User: The target is 3-dehydroquinate dehydratase, from bacteria.

Target sequence: MAEIDKLLQQEARSLSCQVVTLQSNHEGVLVDAIQAARTQHQGILINAGAYTHTSVALRDALAAVALPVVEVHLSNIYQREPFRHHSFIAPVAVGQISGFGAESYRLGLLALVHTLKTGARAN

Starting binder sequence: DDYDGGTRIVFEYDDGLYFEARFSADLESIYINVEADDPSEEDVELVENLIKAVIRIFKERRAQ

Co-folded model of the target and the binder:
Amino acid sequence: MAEIDKLLQQEARSLSCQVVTLQSNHEGVLVDAIQAARTQHQGILINAGAYTHTSVALRDALAAVALPVVEVHLSNIYQREPFRHHSFIAPVAVGQISGFGAESYRLGLLALVHTLKTGARAN
Amino acid sequence: DDYDGGTRIVFEYDDGLYFEARFSADLESIYINVEADDPSEEDVELVENLIKAVIRIFKERRAQ
């Protein structure tokens, strides 16, 4: 996580934006953070881990705050168990990036900033 | 399957901009698909930055 935090801070500086990071293994903490983002942040870059495939609560929270969302994964979720092929996050995200390792976050931030600059949303 | 199944980037925006990229499993090729309806300067900038980044990552993985 520290390496990813450093990478995101470096890219944010290059893009003239600010990034605040949060990591938790607890679904409720993630839901609360998403809800707080409505008044504190302009977009969400999310790697929900296993909750990606199971959490209606996260999807509903993301939909409710109506901020731009980009979904990221470090590994290729499509080569793993079949239940990992379904993402509850994807329907509310402008895009998904998987399998690029830590670069998934850099690419995701790039796309998120574009959404903020243009107002374009997920189709 | 002509892709490694391990890398994928897909973005689809409501203004008609679409970007997709994947690496082949043998790391010999990159698939890139870009579709755009009357792209803005910002759209072009995003696509250029994404392509540059994808190519850079591809070269890094090949070099190991």
């Amino acid at each position: 996580m520290a390496e990813i935090d450093k990478l995101l801070q470096q890219e944010a500086r290059s893009l003239s934006c600010q990034v605040v990071t949060l990591q938790s293994n607890h679904e409720g903490v993630l839901v609360d953070a998403i809800q707080a983002a409505r008044t504190q942040h302009q977009g969400i870059l999310i790697n929900a881990g296993a909750y990606t495939h199971t959490s209606v609560a996260l999807r509903d929270a993301l939909a409710a705050v109506a901020l731009p969302v980009v979904e990221v994964h470090l590994s290729n979720i499509y080569q793993r168990e079949p239940f990992r092929h379904h993402s509850f996050i994807a329907p509310v995200a402008v895009g998904q990036i998987s399998g690029f390792g830590a670069e998934s976050y850099r690419l995701g931030l790039l796309a998120l900033v574009h959404t903020l600059k243009t107002g374009a949303r997920a189709n | 399957d002509d892709y490694d199944g391990g890398t994928r980037i897909v973005f689809e925006y409501d203004d008609g901009l679409y970007f997709e990229a994947r690496f082949s499993a043998d790391l010999e090729s990159i698939y890139i698909n870009v579709e755009a309806d009357d792209p803005s300067e910002e759209d072009v900038e995003l696509v250029e930055n994404l392509i540059k980044a994808v190519i850079r990552i591809f070269k890094e993985r090949r070099a190991q």

All structures and outcomes here come from computation, not from experiment. What happens in the first step, with F23L and E45M in the binder?

Model: The pair underperforms the starting design in silico. Binder F23, in the second strand, rests against target F100, while E45 in the helix has no lasting contact. The variant cannot be placed reliably on the target. Losing an aromatic partner for F100 may matter, but the two mutations are not tested separately.

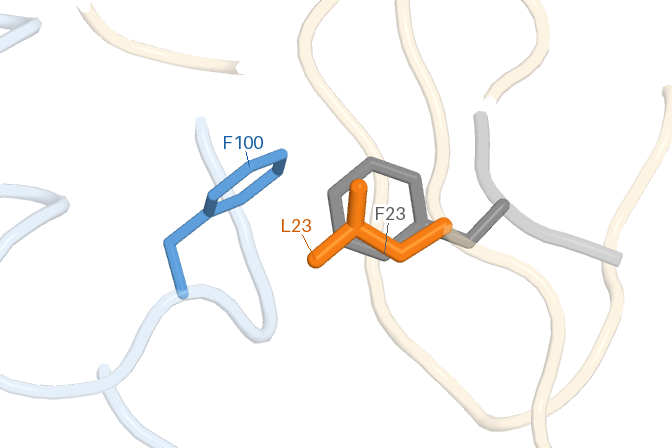
F23L is shown near F100, with the old side chain gray, the new one orange and target residues blue. The close-ups each come from a single predicted structure, whose polar contacts are dashed; the text follows the consensus of the predictions, so the two can differ.

User: What about E12L with R56V?

Model: This also underperforms in silico. Binder E12, in the first strand, hydrogen-bonds to target V94 and N123, and R56 in the helix forms a salt bridge with target E103. Neither new side chain can make polar bonds, which might explain why no dependable complex emerges.

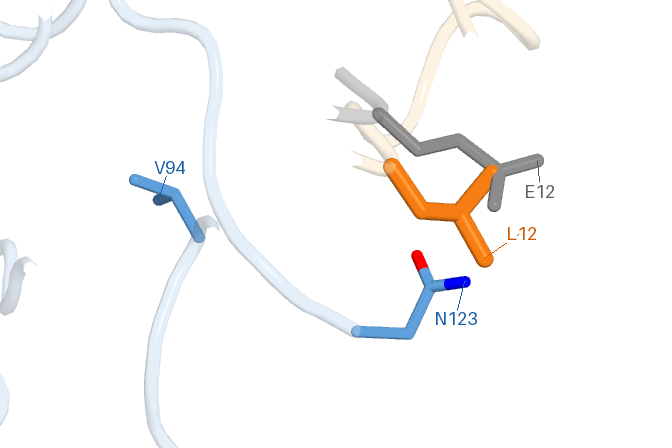
E12L is shown with target V94 and N123.

User: And E12S alone?

Model: It outperforms the starting design in silico and becomes the incumbent. Serine keeps the backbone pairing with target V94 and N123 and the additional hydrogen bond to N123, giving up only glutamate's close fit against that residue. Binder G6 now bonds to target N76, and binder D15 meets target A120. A small polar side chain appears to be enough here.

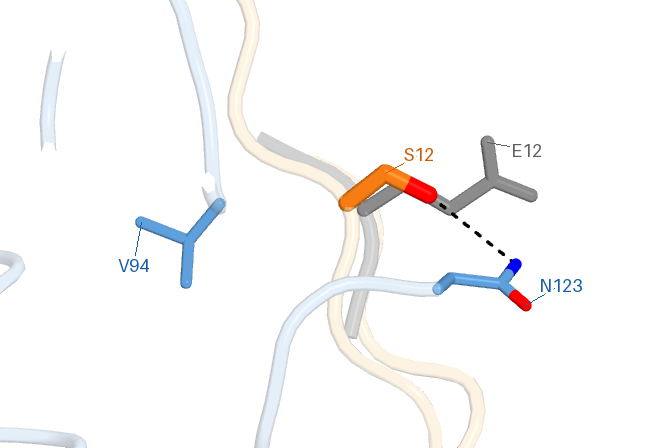
E12S is shown with target V94 and N123.

User: How do D15V and F23M fare on that background?

Model: In silico they underperform the incumbent by a wide margin. Binder D15, in the loop after the first strand, lies against target A120, and F23 against target F100. The loop loses a polar residue and the strand an aromatic ring, but with the variant's position uncertain, neither can be singled out.

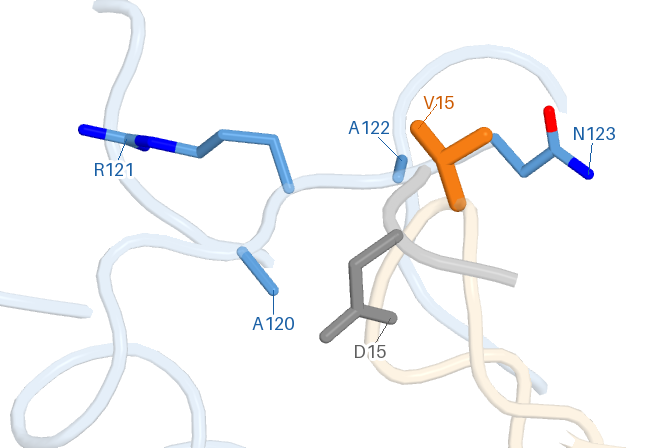
D15V, laid onto the earlier design's pose, is shown with target A120, R121, A122 and N123.

User: What do D4E, R8L and Y13W do together?

Model: The trio underperforms in silico. Binder D4 is a loop residue with no regular partner at this point. In the first strand, R8 pairs with target S98 through its backbone, while Y13 sits among target V94, H114 and A120 and bonds to the A111 backbone. Tryptophan could be too bulky there, though no trustworthy arrangement emerges to show it.

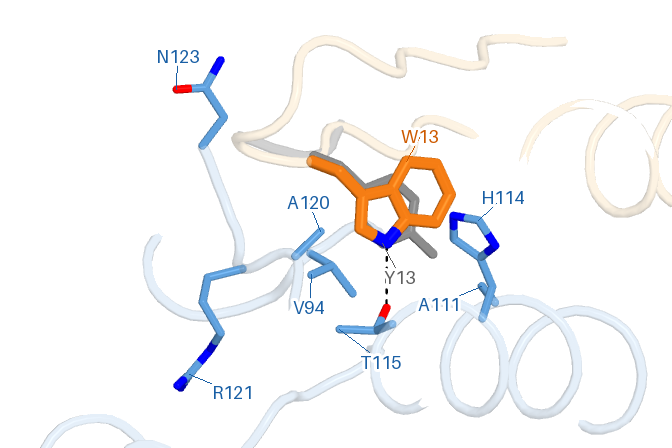
Y13W is shown with target V94, A111, H114, T115, A120, R121 and N123.

User: What if the only mutation is Y13F?

Model: It underperforms heavily in silico. Phenylalanine keeps the ring but lacks the hydroxyl that bonds to the backbone of target A111, and the binder no longer docks convincingly. I infer that this ring is better accommodated with its hydroxyl, which need not mean that every side chain here requires that bond.

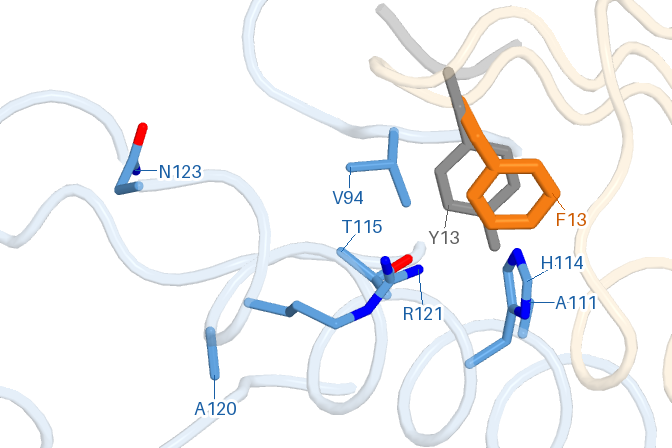
Y13F is shown with target V94, A111, H114, T115, A120, R121 and N123.

User: The next step combines I9Y and I57Y. How does it compare?

Model: It roughly matches the incumbent in silico and is not carried forward. Binder I9, in the first strand, touches target I97, F100 and L107, and I57 in the helix touches F100 and E103. The binder now docks differently, with neither tyrosine holding a contact, so the tie does not show that the original site accepts larger rings.

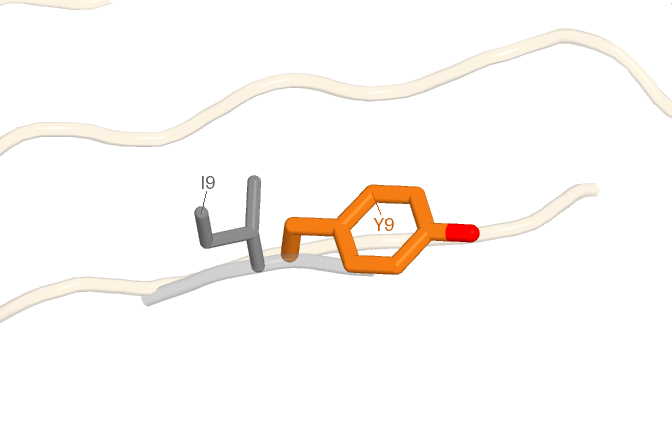
I9Y is shown with the old binder laid onto the new pose, with no target residue close enough to draw.

User: How about G6H and D14T?

Model: Together they underperform in silico. These binder loop residues flank the first strand, with G6 bonding through its backbone to target N76 and D14 to the backbone of target R121. Replacing flexible glycine or introducing branched threonine could strain either loop, but the modelled complex is too uncertain to say.

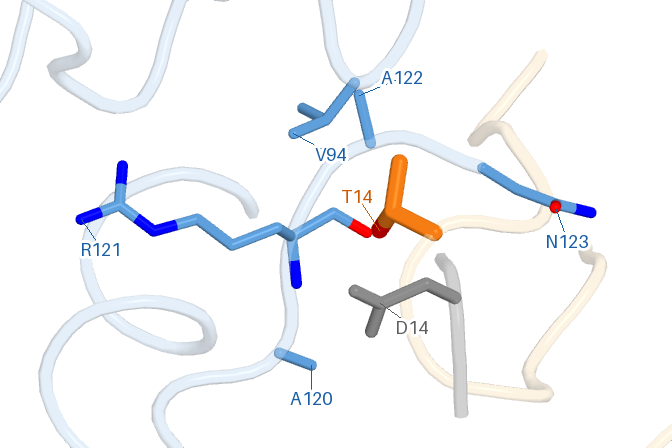
D14T, laid onto the earlier design's pose, is shown with target V94, A120, R121, A122 and N123.

User: And D4E with F11L?

Model: This pair outperforms in silico and joins E12S in the incumbent. In the first strand, binder L11 keeps phenylalanine's contacts with target G95, I97 and A111 but no longer reaches V70 or V94. Binder E4 gains a backbone hydrogen bond to target Q79, and binder Y3 takes over from G6 at target N76. Leucine seems sufficient for this hydrophobic patch, although the gain could come from either mutation.

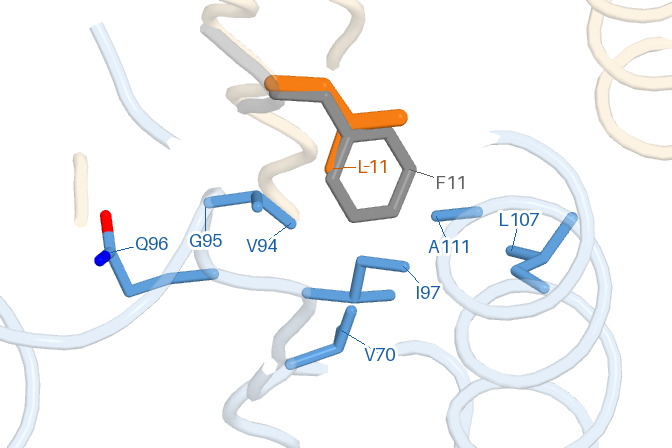
F11L is shown with target V70, V94, G95, Q96, I97, L107 and A111.

User: What comes of L46V and A53L in the binder's helix?

Model: The variant falls far behind, underperforming in silico despite some new contacts. V46 still meets target L110 and H114, and L53 leans on target R106 and L107, where alanine only grazed L107. However, binder S12 loses its bonds to target N123, Y3 loses target N76, and binder E60 approaches the like-charged target E103. Redistributing bulk along the helix may shift it at the strand's expense.

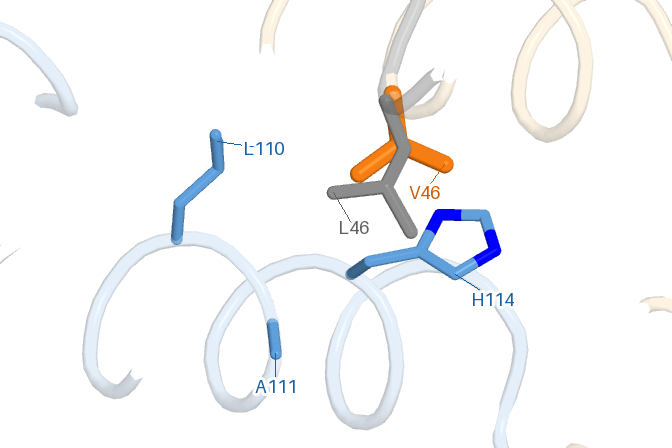
L46V is shown with target L110, A111 and H114.

User: What about T7S, D14N and L17K?

Model: They underperform in silico. Binder S7, in the opening loop, adds a hydrogen bond to the backbone of target G99. N14 keeps its backbone pairing with target R121 but loses aspartate's additional bond there and the contact with N123. In the second strand, K17 gives up leucine's faint touch on target H114. Binder Y13 also trades target A111 for T115, so the losses around this turn plausibly outweigh the gains.

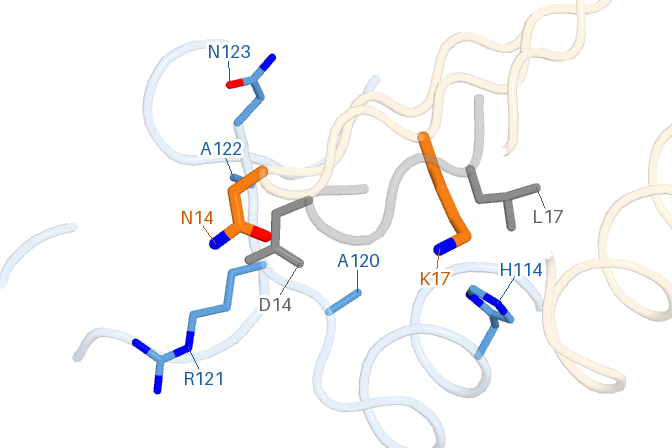
D14N and L17K are shown with target H114, A120, R121, A122 and N123.

User: How does the design respond to R8Y and D15N?

Model: It outperforms the incumbent in silico, and both mutations stay. Binder R8 offered only backbone pairing with target S98, whereas Y8 keeps that and lays its ring against target Y78, Q96 and S98. N15 touches target A120 as aspartate did. Binder A53 and V54 also reach target L107 and F100, respectively, while Y3 releases N76. The added aromatic surface is a likely contributor, though it is not tested alone.

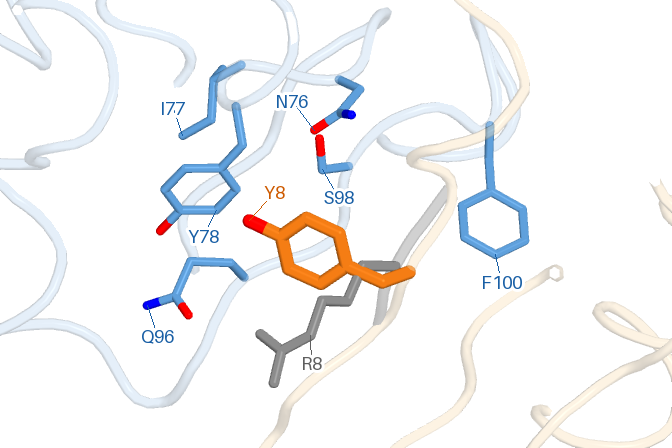
R8Y is shown with target N76, I77, Y78, Q96, S98 and F100.

User: And I9M with V54S?

Model: These underperform sharply in silico. Binder M9 still touches target I97 and F100, but S54 in the helix only skims F100, which valine pressed against. Binder Y8 also loses target Q96, and S12 loses its additional bond to N123. A small polar residue probably covers the F100 ring poorly, and flexible methionine may contribute too.

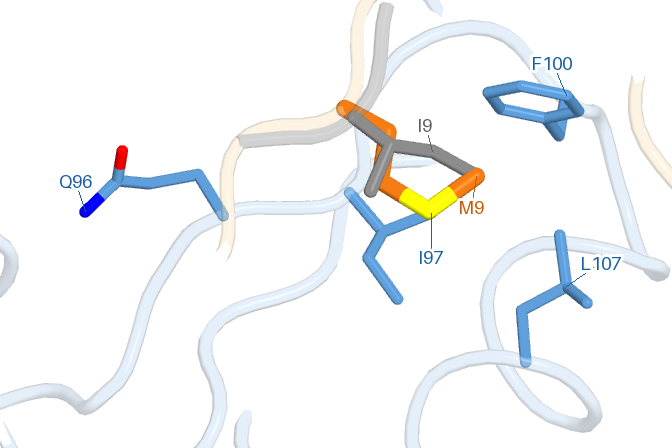
I9M is shown with target Q96, I97, F100 and L107.

User: What does a step with D2P, S29D and E42A give?

Model: It gives a new incumbent, outperforming the previous one in silico. Binder loop positions 2 and 29 have no persistent target contact before or after. In the helix, E42 lay against target T118, whereas A42 just brushes H114 and T118. Binder G5 gains a backbone bond to target N76, and A53 loses L107. These contacts do not clearly explain the gain.

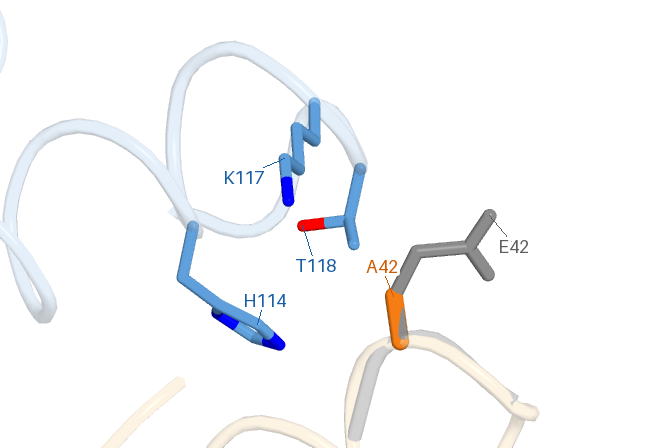
E42A is shown with target H114, K117 and T118.

User: How do L17Q and D43N compare with that?

Model: In silico, they underperform by a large margin. Binder Q17 makes a new hydrogen bond to target H114, but N43 in the helix loses the one aspartate made to it. Binder D14 and N15 also slip away from target N123 and A120, respectively. A neutral amide may be a poor substitute for the carboxylate beside this histidine.

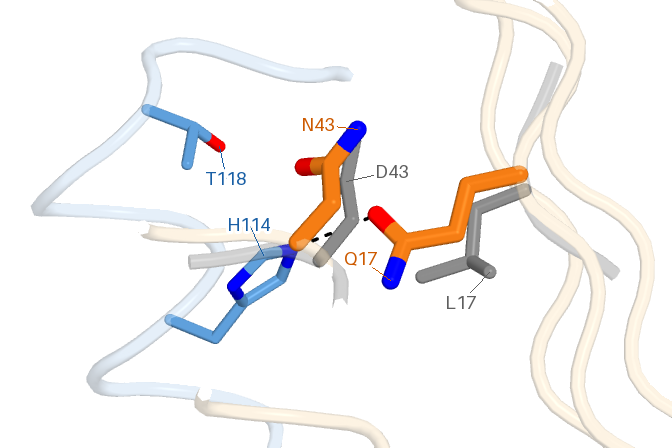
D43N and L17Q are shown with target H114 and T118.

User: What if D43N is paired with R61E?

Model: That combination also underperforms severely in silico, and the binder adopts another orientation. N43 leaves target H114 and merely grazes F100. Further along the helix, R61 donated a hydrogen bond to the backbone of target G99, which glutamate's side chain cannot do, and E61 finds no partner. Both D43N variants fare badly, but each carries a second mutation.

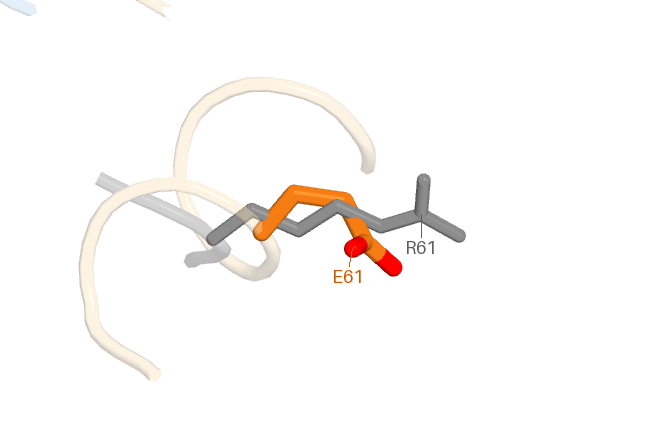
R61E is shown with the old binder laid onto the new pose, with no target residue close enough to draw.

User: And L17R with R56A?

Model: The pair strongly underperforms in silico. Binder R17 has no steady partner, and A56 gives up the salt bridge to target E103. Binder Y13 also swaps target A111 for T115, while D14 and N15 lose N123 and A120. Alanine does remove a like charge near target R106, but the lost salt bridge and disturbed turn seem to count for more.

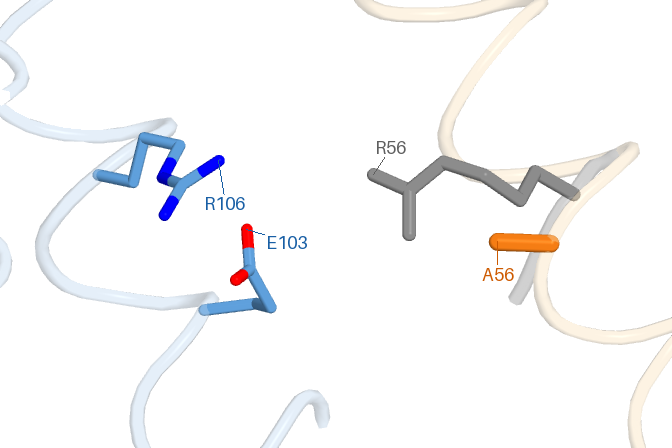
R56A is shown with target E103 and R106.

User: What happens with G5N, T7S and Y13L?

Model: The variant is about level in silico, so the incumbent remains. Binder N5 keeps the backbone bond to target N76 and touches Q79 without bonding to it, while S7 reproduces threonine's contacts with target G99 and F100. L13 retains target V94 and A120 but loses H114 and the bond to A111. That bond is therefore dispensable in this combination, perhaps because leucine fits differently from a ring or the other mutations compensate.

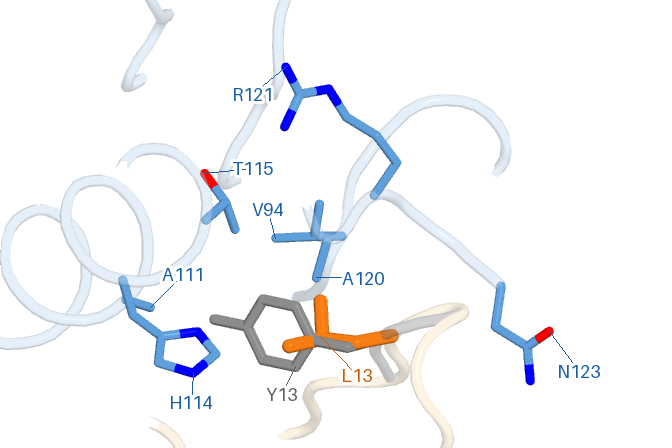
Y13L is shown with target V94, A111, H114, T115, A120, R121 and N123.

User: How about E4L and A42K?

Model: They perform much like the incumbent in silico and are not kept. Binder position 4 has no regular target contact with either residue at this stage. The longer K42 reaches target K117 and T118, and binder D43 moves against H114, but G5 loses its bond to N76. These changes may simply cancel out.

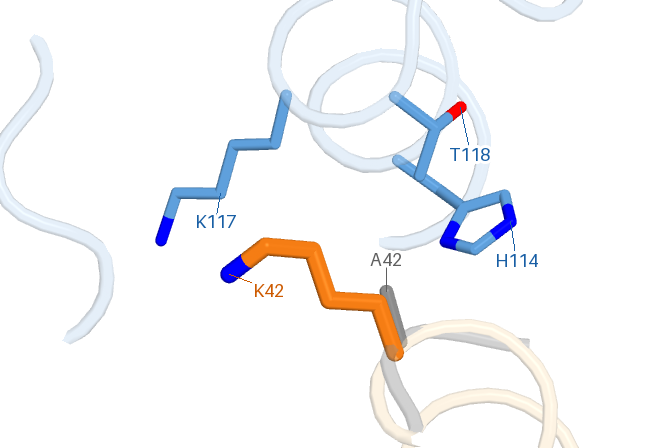
A42K is shown with target H114, K117 and T118.

User: Which design comes out best overall?

Model: It is the one carrying D2P, D4E, R8Y, F11L, E12S, D15N, S29D and E42A. It far outperforms the start in silico, and its interface is predicted with confidence.

Its sequence is: DPYEGGTYIVLSYDNGLYFEARFSADLEDIYINVEADDPSEADVELVENLIKAVIRIFKERRAQ

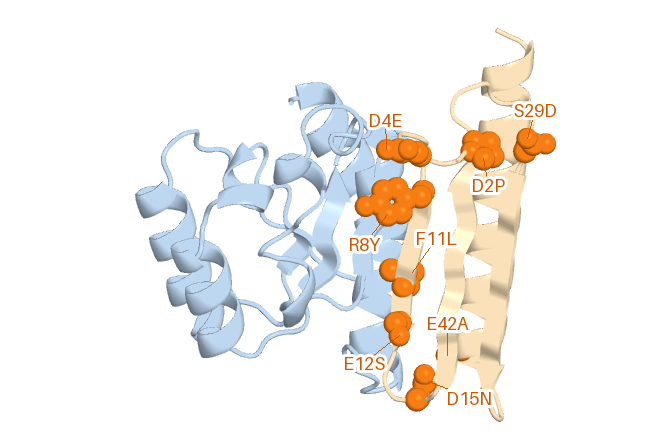
The whole final complex is shown with the target pale blue, the binder pale orange and side chains that differ from the start as orange spheres.

User: What does this target want from a binder?

Model: The predictions favor a binder strand, positions 8 to 12, that pairs backbone to backbone with target S98, Q96 and V94, followed by D14 bonding to target R121. Along it, they favor an aromatic residue at 8 beside target Y78, aliphatic residues at 9 and 11, and a small polar residue at 12 for target N123. Tyrosine suits 13, where leucine is tolerated in one combination.

They also favor hydrophobic cover for target F100 from binder I9, F23, V54 and I57, and for target L110 from L46. Around these, the preferred polar partners are binder D43 for target H114, R56 for target E103 and R61 for the target G99 backbone. Binder positions 4 and 42 look permissive.

The predictions argue against phenylalanine at 13 and, less directly, against stripping those charges, thinning the cover on F100 or putting long polar residues at 17. Most mutations come in groups, so these preferences are largely inferred. New contacts alone are not enough, since several variants gain some while loosening the strand or its following turn, and underperform in silico.